The target is a bacterial four helix bundle protein: MDLVEMVYRLTEELPASERWGLTSQMRKAAVSVPSNIAEGYGRKATGEYRHHLSIGRASLLELETQVILSQRLGYFRQGEVDAVLNQVQDISKMLSSLVSKLR

The starting design is a minibinder of 70 residues: DDDDDDDDEENEEEIEKFFDKMLKMTKRAIKIILKEEKDKKVRKLLRAALKYHEKGDYKEAIKLVKKALQ

The two are predicted to dock like this:
């Protein structure tokens, strides 16, 4: 199960009052991560590549923040968010590795 | 020659695997959204995005995904 599928399943547990708040925001952030990274790779020419990777990293941080906030608001148990946060960390490590190789 | 290129080849392969993973994740996202989305305009954009993605036109597919989600 990848990051997007995990986020969609996780946000199904949010109350209907969050449909246009946390649910919408978390789902958009989760989709933006792979989309911006994939777009950046197609633009390997120098600064545009790094720019799109930085947008993908920003989306990843936004998603992480929203997951943590949702947990602190009492919507999720600790174990329910661990898989999503581990995926966030894995993608973050790959982004850092990619950026260091691009120099 | 292979020894000299091994590090460069492995770095390029790692980058391509990461990119392929992101493309696969984008495709899966389109399918997940389509299962639950009821807005016909959004669904039309996402079905077109999936078609472009399956043809390998990833730039157009991502553009349509972004439009569908705005």
């Amino acid at each position: 199960m990848d990051l997007v599928e995990m986020v969609y399943r996780l946000t199904e547990e949010l109350p209907a009052s969050e449909r246009w708040g946390l649910t919408s925001q978390m789902r958009k952030a989760a989709v933006s991560v792979p989309s911006n990274i994939a777009e950046g790779y197609g633009r390997k020419a120098t600064g545009e590549y790094r720019h799109h990777l930085s947008i993908g990293r920003a989306s990843l941080l936004e998603l992480e923040t929203q997951v943590i906030l949702s947990q602190r608001l009492g919507y999720f148990r600790q174990g329910e968010v661990d898989a999503v946060l581990n995926q966030v960390q894995d993608i973050s490590k790959m982004l850092s590795s990619l950026v260091s190789k691009l120099r | 020659d292979d020894d000299d290129d091994d590090d460069d080849e492995e770095n390029e392969e790692e980058i391509e695997k990461f990119f392929d993973k992101m493309l696969k994740m984008t495709k899966r996202a389109i399918k997940i959204i389509l299962k639950e989305e009821k807005d016909k305009k959004v669904r039309k954009l996402l079905r077109a995005a999936l078609k472009y993605h399956e043809k390998g036109d990833y730039k157009e597919a991502i553009k349509l995904v972004k439009k569908a989600l705005q």

The site is mostly helical. Along the binder's first helix, Ile15, Phe18 and Met22 cover a hydrophobic patch that includes target Pro34, Ile37, Met94 and Leu98, while Met25, Ala29 and Ile32 gather around target Val4. The binder's third helix lies against the stretch from target Val31 to Glu39.

All structures and binding effects here are computed, and only experiments could confirm them. Each round makes substitutions in the reference, the best binder so far, and they carry forward only if predicted binding improves.

## Round 1: Histidine at 62

What does Ile62His do in the third helix? It reduces predicted binding. Isoleucine rests against target Ser35, Ala38 and Glu39. Histidine hydrogen bonds to target Ser35 and Asn36 but leaves Ala38, and binder Lys66 loses its links to target Asn36 and Glu39. The new bonds apparently cannot repay those losses.

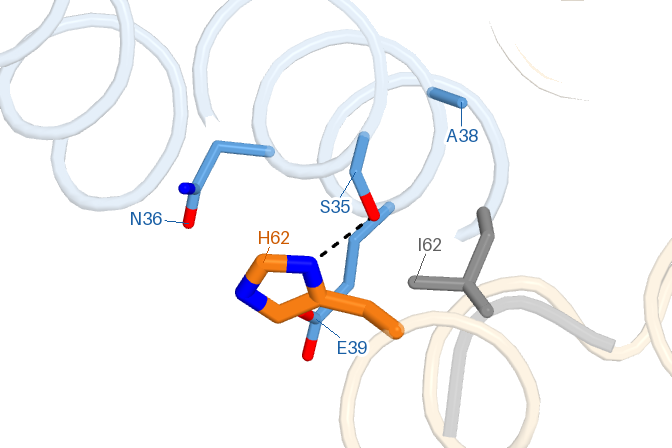
Ile62His is shown with the old side chain in gray, the new one in orange, and target Ser35, Asn36, Ala38 and Glu39 in blue. In every panel, a dashed line is a polar contact in that particular model; a bond that most other predictions lack is treated as absent in the text.

## Round 2: Leucine at 62

How about Ile62Leu? This is also expected to hurt, and the binder can no longer be placed reliably. Leucine is similarly hydrophobic but branches farther from the backbone, so shape may matter beside target Ala38.

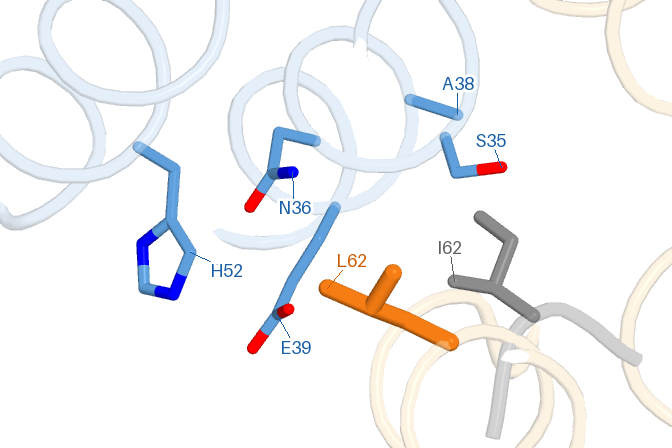
Ile62Leu appears beside target Ser35, Asn36, Ala38 and Glu39.

## Round 3: Positions 15 and 22

What happens with Ile15Phe and Met22Leu? Predicted binding falls sharply, leaving no dependable arrangement. In the reference, Ile15 touches target Leu98 and Met22 covers target Pro34 and Ile37. A bulky ring or a branched chain might fit poorly here, but either substitution could be responsible.

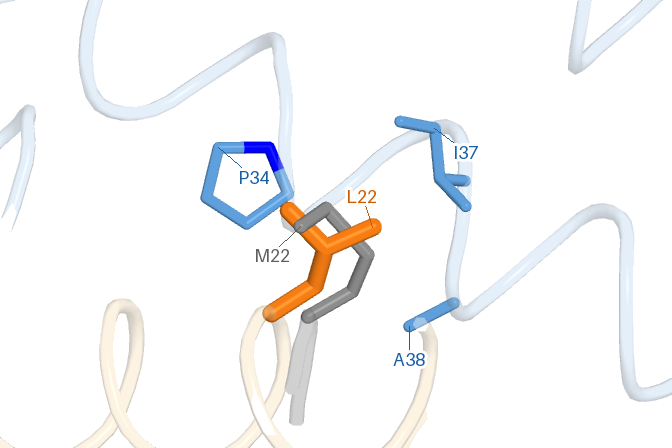
Met22Leu is drawn with target Pro34, Ile37 and Ala38.

## Round 4: Positions 18 and 25

How do Phe18Met and Met25Leu fare? They greatly reduce predicted binding, and the binder's placement becomes uncertain. Phe18 normally sits among target Ile37, Ile91, Met94, Leu95 and Leu98, while Met25 reaches target Asp2, Leu3, Val4 and Pro34. Simply keeping both positions hydrophobic seems insufficient.

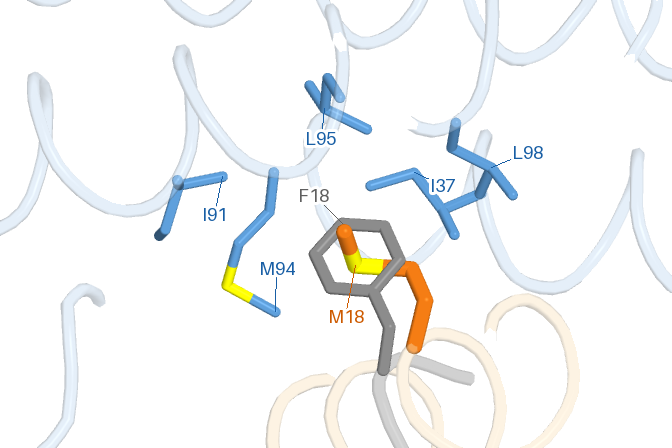
Phe18Met is shown among target Ile37, Ile91, Met94, Leu95 and Leu98.

## Round 5: Positions 15 and 25

What follows from Ile15Arg with Met25Ile? The pair is expected to hurt badly, and no clear binding mode emerges. Arginine brings a charge to the position facing target Leu98, and isoleucine may lack methionine's reach between target Leu3 and Pro34.

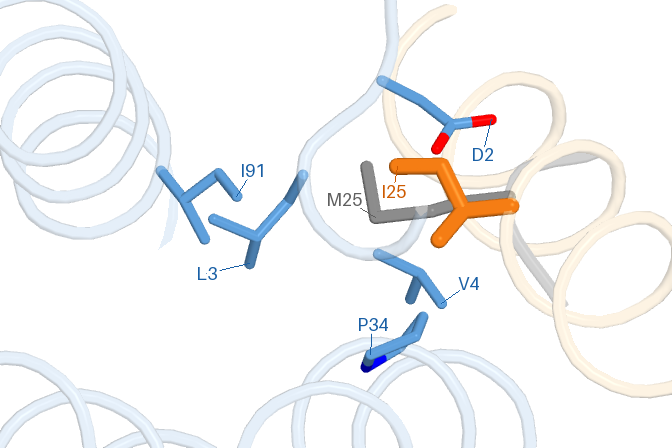
Met25Ile appears with target Asp2, Leu3, Val4 and Pro34.

## Round 6: Positions 12 and 36

Do Glu12Asn and Glu36Met make a difference? Predicted binding is reduced, with no trustworthy structure to inspect. The original glutamates form salt bridges with target Lys44 and Arg27, respectively. Losing these may outweigh any relief of the repulsion between binder Glu36 and the target's own Glu12.

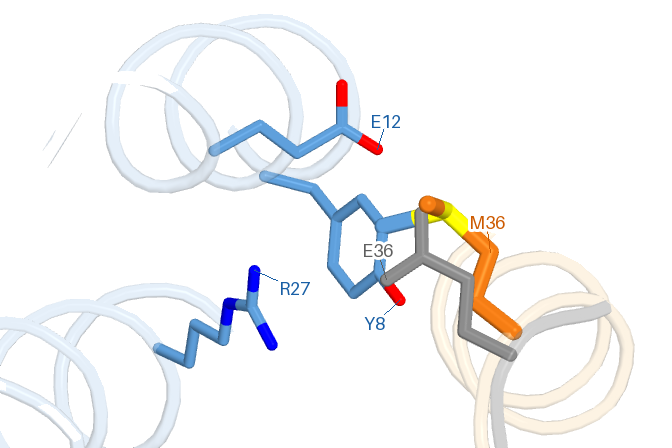
Glu36Met is drawn near target Tyr8, Glu12 and Arg27.

## Round 7: Positions 14 and 28

What about Glu14Asp plus Arg28Tyr? Together they lower predicted binding. Aspartate shortens a side chain that touches target Met94, and tyrosine cannot reproduce arginine's salt bridge to target Asp2. Either could matter, though the new complex is too uncertain to tell.

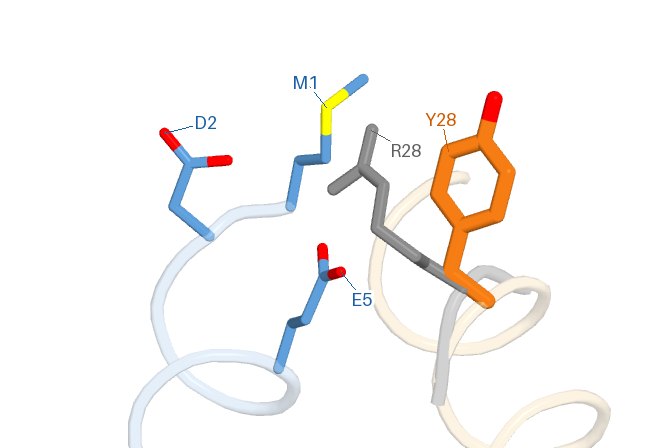
Arg28Tyr is shown beside target Met1, Asp2 and Glu5.

## Round 8: Positions 18 and 29

How does the binder respond to Phe18Trp and Ala29Met? Predicted binding drops, and the binder settles differently. Position 18 leaves its hydrophobic patch for target Lys28, Ala29 and Ser32. Binder position 29 moves from target Val4 and Val31 to a surface including target Leu22, Leu69 and Leu73. The larger side chains may not fit the original arrangement.

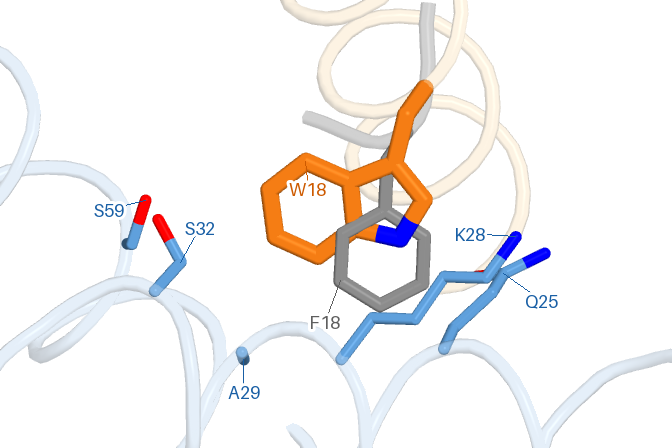
Phe18Trp appears near target Lys28, Ala29 and Ser32, with the old binder laid onto the new pose.

## Round 9: Positions 36 and 69

What do Glu36Tyr and Leu69Phe bring? They are expected to hurt. Tyr36 lies against target Tyr8 and Glu12, giving up the salt bridge to target Arg27, while position 69 trades target Val31 for Lys28. Binder Met25 also loses touch with target Val4. A new salt bridge from binder Glu37 to target Arg19 apparently fails to compensate.

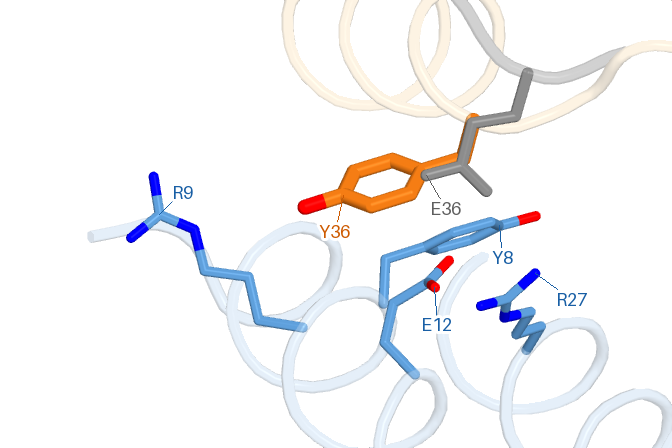
Glu36Tyr is drawn with target Tyr8, Arg9, Glu12 and Arg27.

## Round 10: Arginine at 21

Does Lys21Arg in the first helix matter? It improves predicted binding and enters the reference. Lysine has no lasting partner on the target, whereas arginine hydrogen bonds to target Gln87 and forms a salt bridge with Asp90. Its longer reach and broad charged tip may suit this polar rim of the hydrophobic patch.

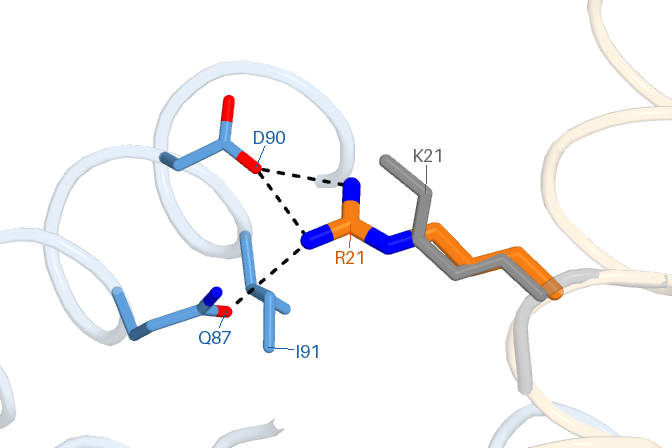
Lys21Arg is shown beside target Gln87, Asp90 and Ile91.

## Round 11: Positions 19 and 25

Where do Phe19Trp and Met25Asn lead? Predicted binding is much reduced, and the binder finds no convincing placement. Tryptophan may crowd target Ile37, Ala38 and Tyr41, which Phe19 touches. Short, polar asparagine also seems a poor replacement for methionine against target Val4 and Pro34.

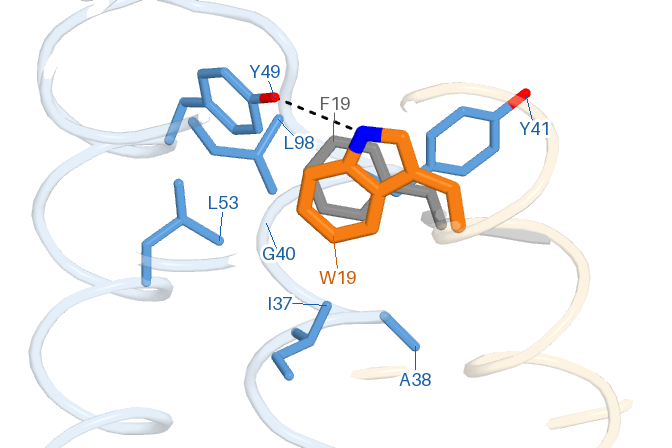
Phe19Trp appears with target Ile37, Ala38 and Tyr41.

## Round 12: Positions 19 and 26

And Phe19His with Thr26Ile? Predicted binding improves greatly, and both carry forward. His19 keeps phenylalanine's contacts with target Ala38 and Tyr41, though not Ile37. Where Thr26 only grazes target Pro34 and Ser35, isoleucine nestles against them, and binder Ile15 now reaches target Tyr41. Replacing threonine's hydroxyl with more hydrocarbon plausibly fills a gap, but neither substitution is tested alone.

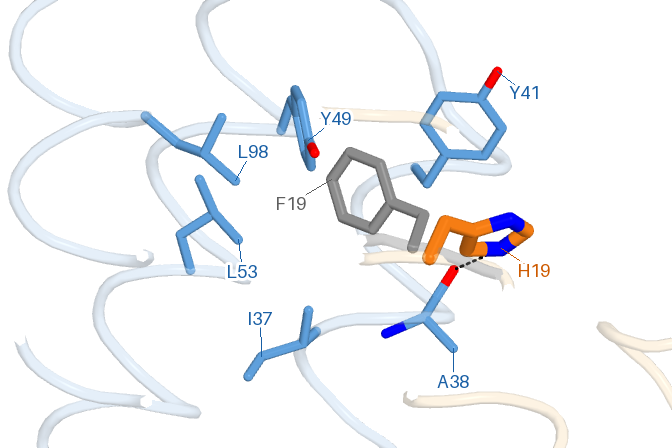
Phe19His is drawn beside target Ile37, Ala38 and Tyr41.

## Round 13: Lysine at 21

What does the reversal Arg21Lys do now? Predicted binding is essentially unchanged, so arginine stays. Lysine merely brushes target Gln87 and loses the salt bridge to Asp90. The contacts do not explain the contrast with round 10; arginine's advantage may depend on the surrounding interface.

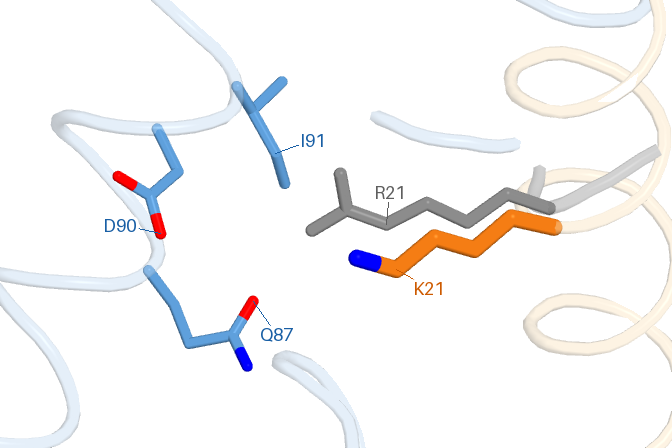
Arg21Lys is shown with target Gln87, Asp90 and Ile91.

## Round 14: Methionine at 18

How does Phe18Met behave alone? Predicted binding holds about level, and the reference keeps phenylalanine. Methionine misses target Ile91 but still covers Ile37, Met94, Leu95 and Leu98, so a ring seems optional. This casts suspicion on Met25Leu in round 4, although the reference has changed since then.

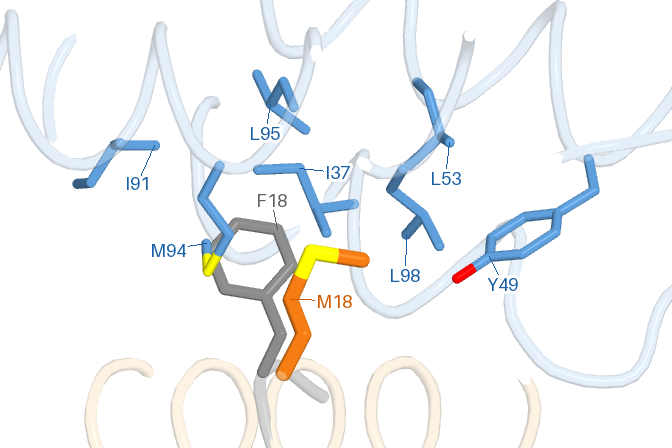
Phe18Met appears among target Ile37, Ile91, Met94, Leu95 and Leu98.

## Round 15: Positions 23 and 25

What comes of Leu23Lys and Met25Ile? They are expected to hurt severely. Leu23 rests on target Ala38, which lysine only skims, and Ile25 retains target Asp2, Val4 and Pro34 but loses Leu3. Binder Lys66 also drops its hydrogen bond to target Asn36. Each replacement of Met25 has accompanied a large predicted loss, suggesting that its long, flexible chain matters, though another substitution is always present.

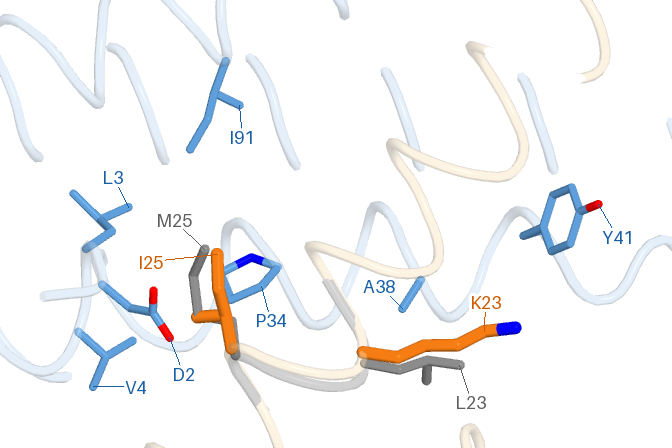
Met25Ile and Leu23Lys are drawn with target Leu3, Val4, Pro34, Ala38 and Tyr41.

## Round 16: Tyrosine at 12

Does Glu12Tyr shift anything? Predicted binding stays about the same, and the substitution is set aside. Although binder Glu12 pairs with target Lys44 in the starting design, it has no consistent contact in this reference. Neither does tyrosine, which probably explains the indifference.

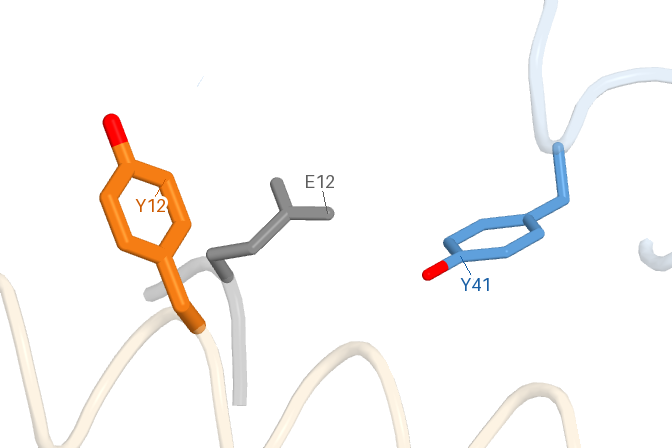
Glu12Tyr is shown with target Tyr41.

## Round 17: Tyrosine at 19

What is the effect of His19Tyr? It leaves predicted binding roughly unchanged, so histidine remains. Both rings lie against target Ala38 and Tyr41, suggesting that this surface needs nothing unique to histidine.

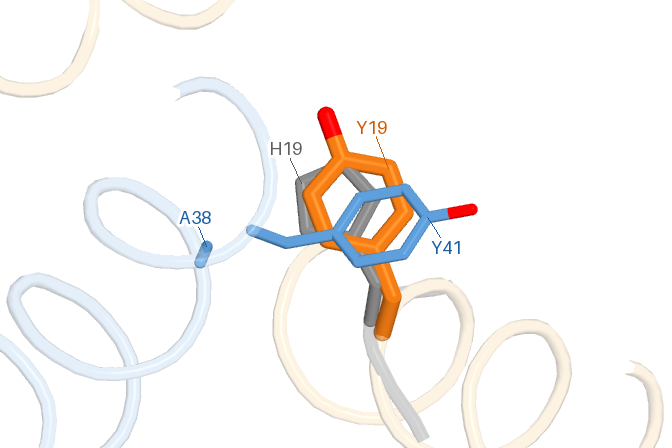
His19Tyr appears beside target Ala38 and Tyr41.

## Round 18: Positions 1 and 69

How do Asp1Ser and Leu69Met compare with the reference? They are expected to help, and both are kept. Leu69 touches target Val31 and makes a backbone hydrogen bond to target Lys28; methionine instead lies against both residues, perhaps using the hydrocarbon stem of that lysine. Some contacts disappear, including the salt bridge from binder Arg28 to target Asp2. Position 1, in a loop, has no persistent target contact before or after, but a contribution from serine cannot be excluded.

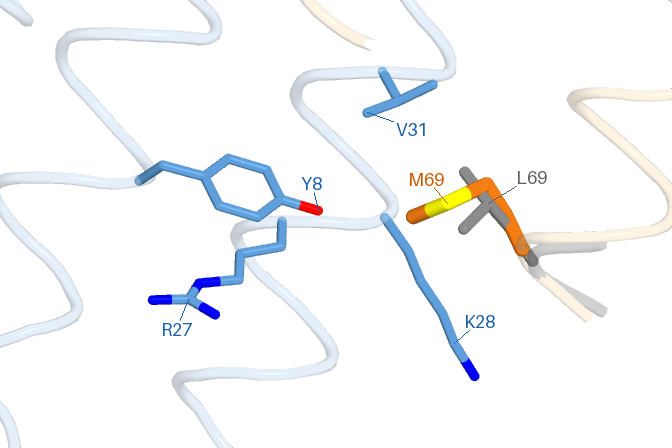
Leu69Met is drawn with target Tyr8, Arg27, Lys28 and Val31.

## Round 19: Positions 14 and 69

What happens with Glu14Asn and Met69Ala? Predicted binding is reduced, so neither is retained. Asparagine gives up the salt bridge that Glu14 now makes to target Lys101. Alanine loses target Val31 and hardly reaches Lys28. The missing charge, the lost packing or both could account for the decline.

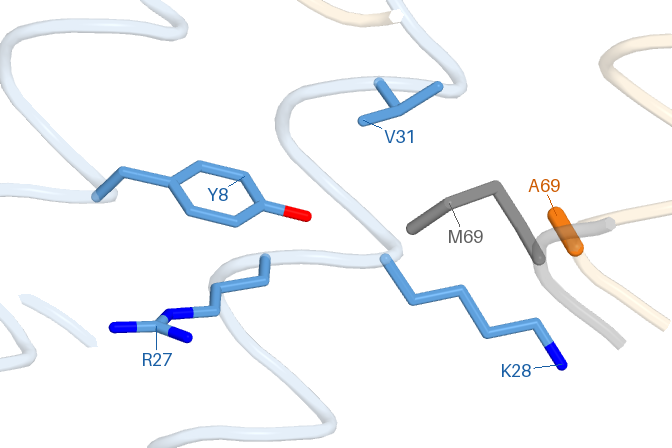
Met69Ala is shown near target Tyr8, Arg27, Lys28 and Val31.

## What the target wants

The best design overall carries Asp1Ser, Phe19His, Lys21Arg, Thr26Ile and Leu69Met. Its predicted binding is greatly improved over the start, and its interface is modelled with confidence.

Its sequence is: SDDDDDDDEENEEEIEKFHDRMLKMIKRAIKIILKEEKDKKVRKLLRAALKYHEKGDYKEAIKLVKKAMQ

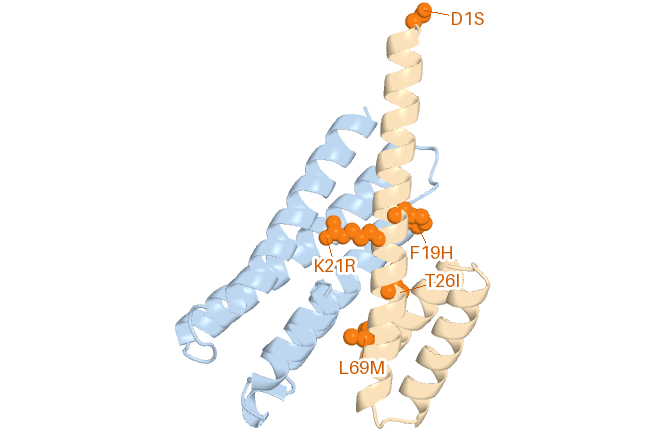
The final complex shows the target in pale blue and the binder in pale orange, with side chains that differ from the start as orange spheres.

The predictions favor a largely hydrophobic face on the binder's first helix. That means Ile15 against target Leu98, phenylalanine or methionine at 18, and Met22, Met25 and Ile26 around target Pro34, with Met25 the one to be most wary of replacing. At 19, histidine and tyrosine serve about equally against target Ala38 and Tyr41. On the third helix, they favor isoleucine at 62 over leucine or histidine and, on evidence from paired substitutions, methionine at 69.

Around this core, the favored design matches charges: binder Glu14 with target Lys101, binder Glu36 with target Arg27, binder Arg28 with target Glu5, and binder Lys66 with target Glu39. Binder Arg21 pairs with target Asp90, though its predicted benefit varies with context.

The predictions discourage removing the charges at 14, 28 and 36, putting tryptophan at 18 or 19, enlarging Ala29, or bringing charge into 15 or 23. Each of those warnings comes from paired substitutions, so the individual culprits remain uncertain. Even swaps between similar hydrophobic residues can reduce predicted binding, which suggests that this surface is selective about side chain shape as well as chemistry.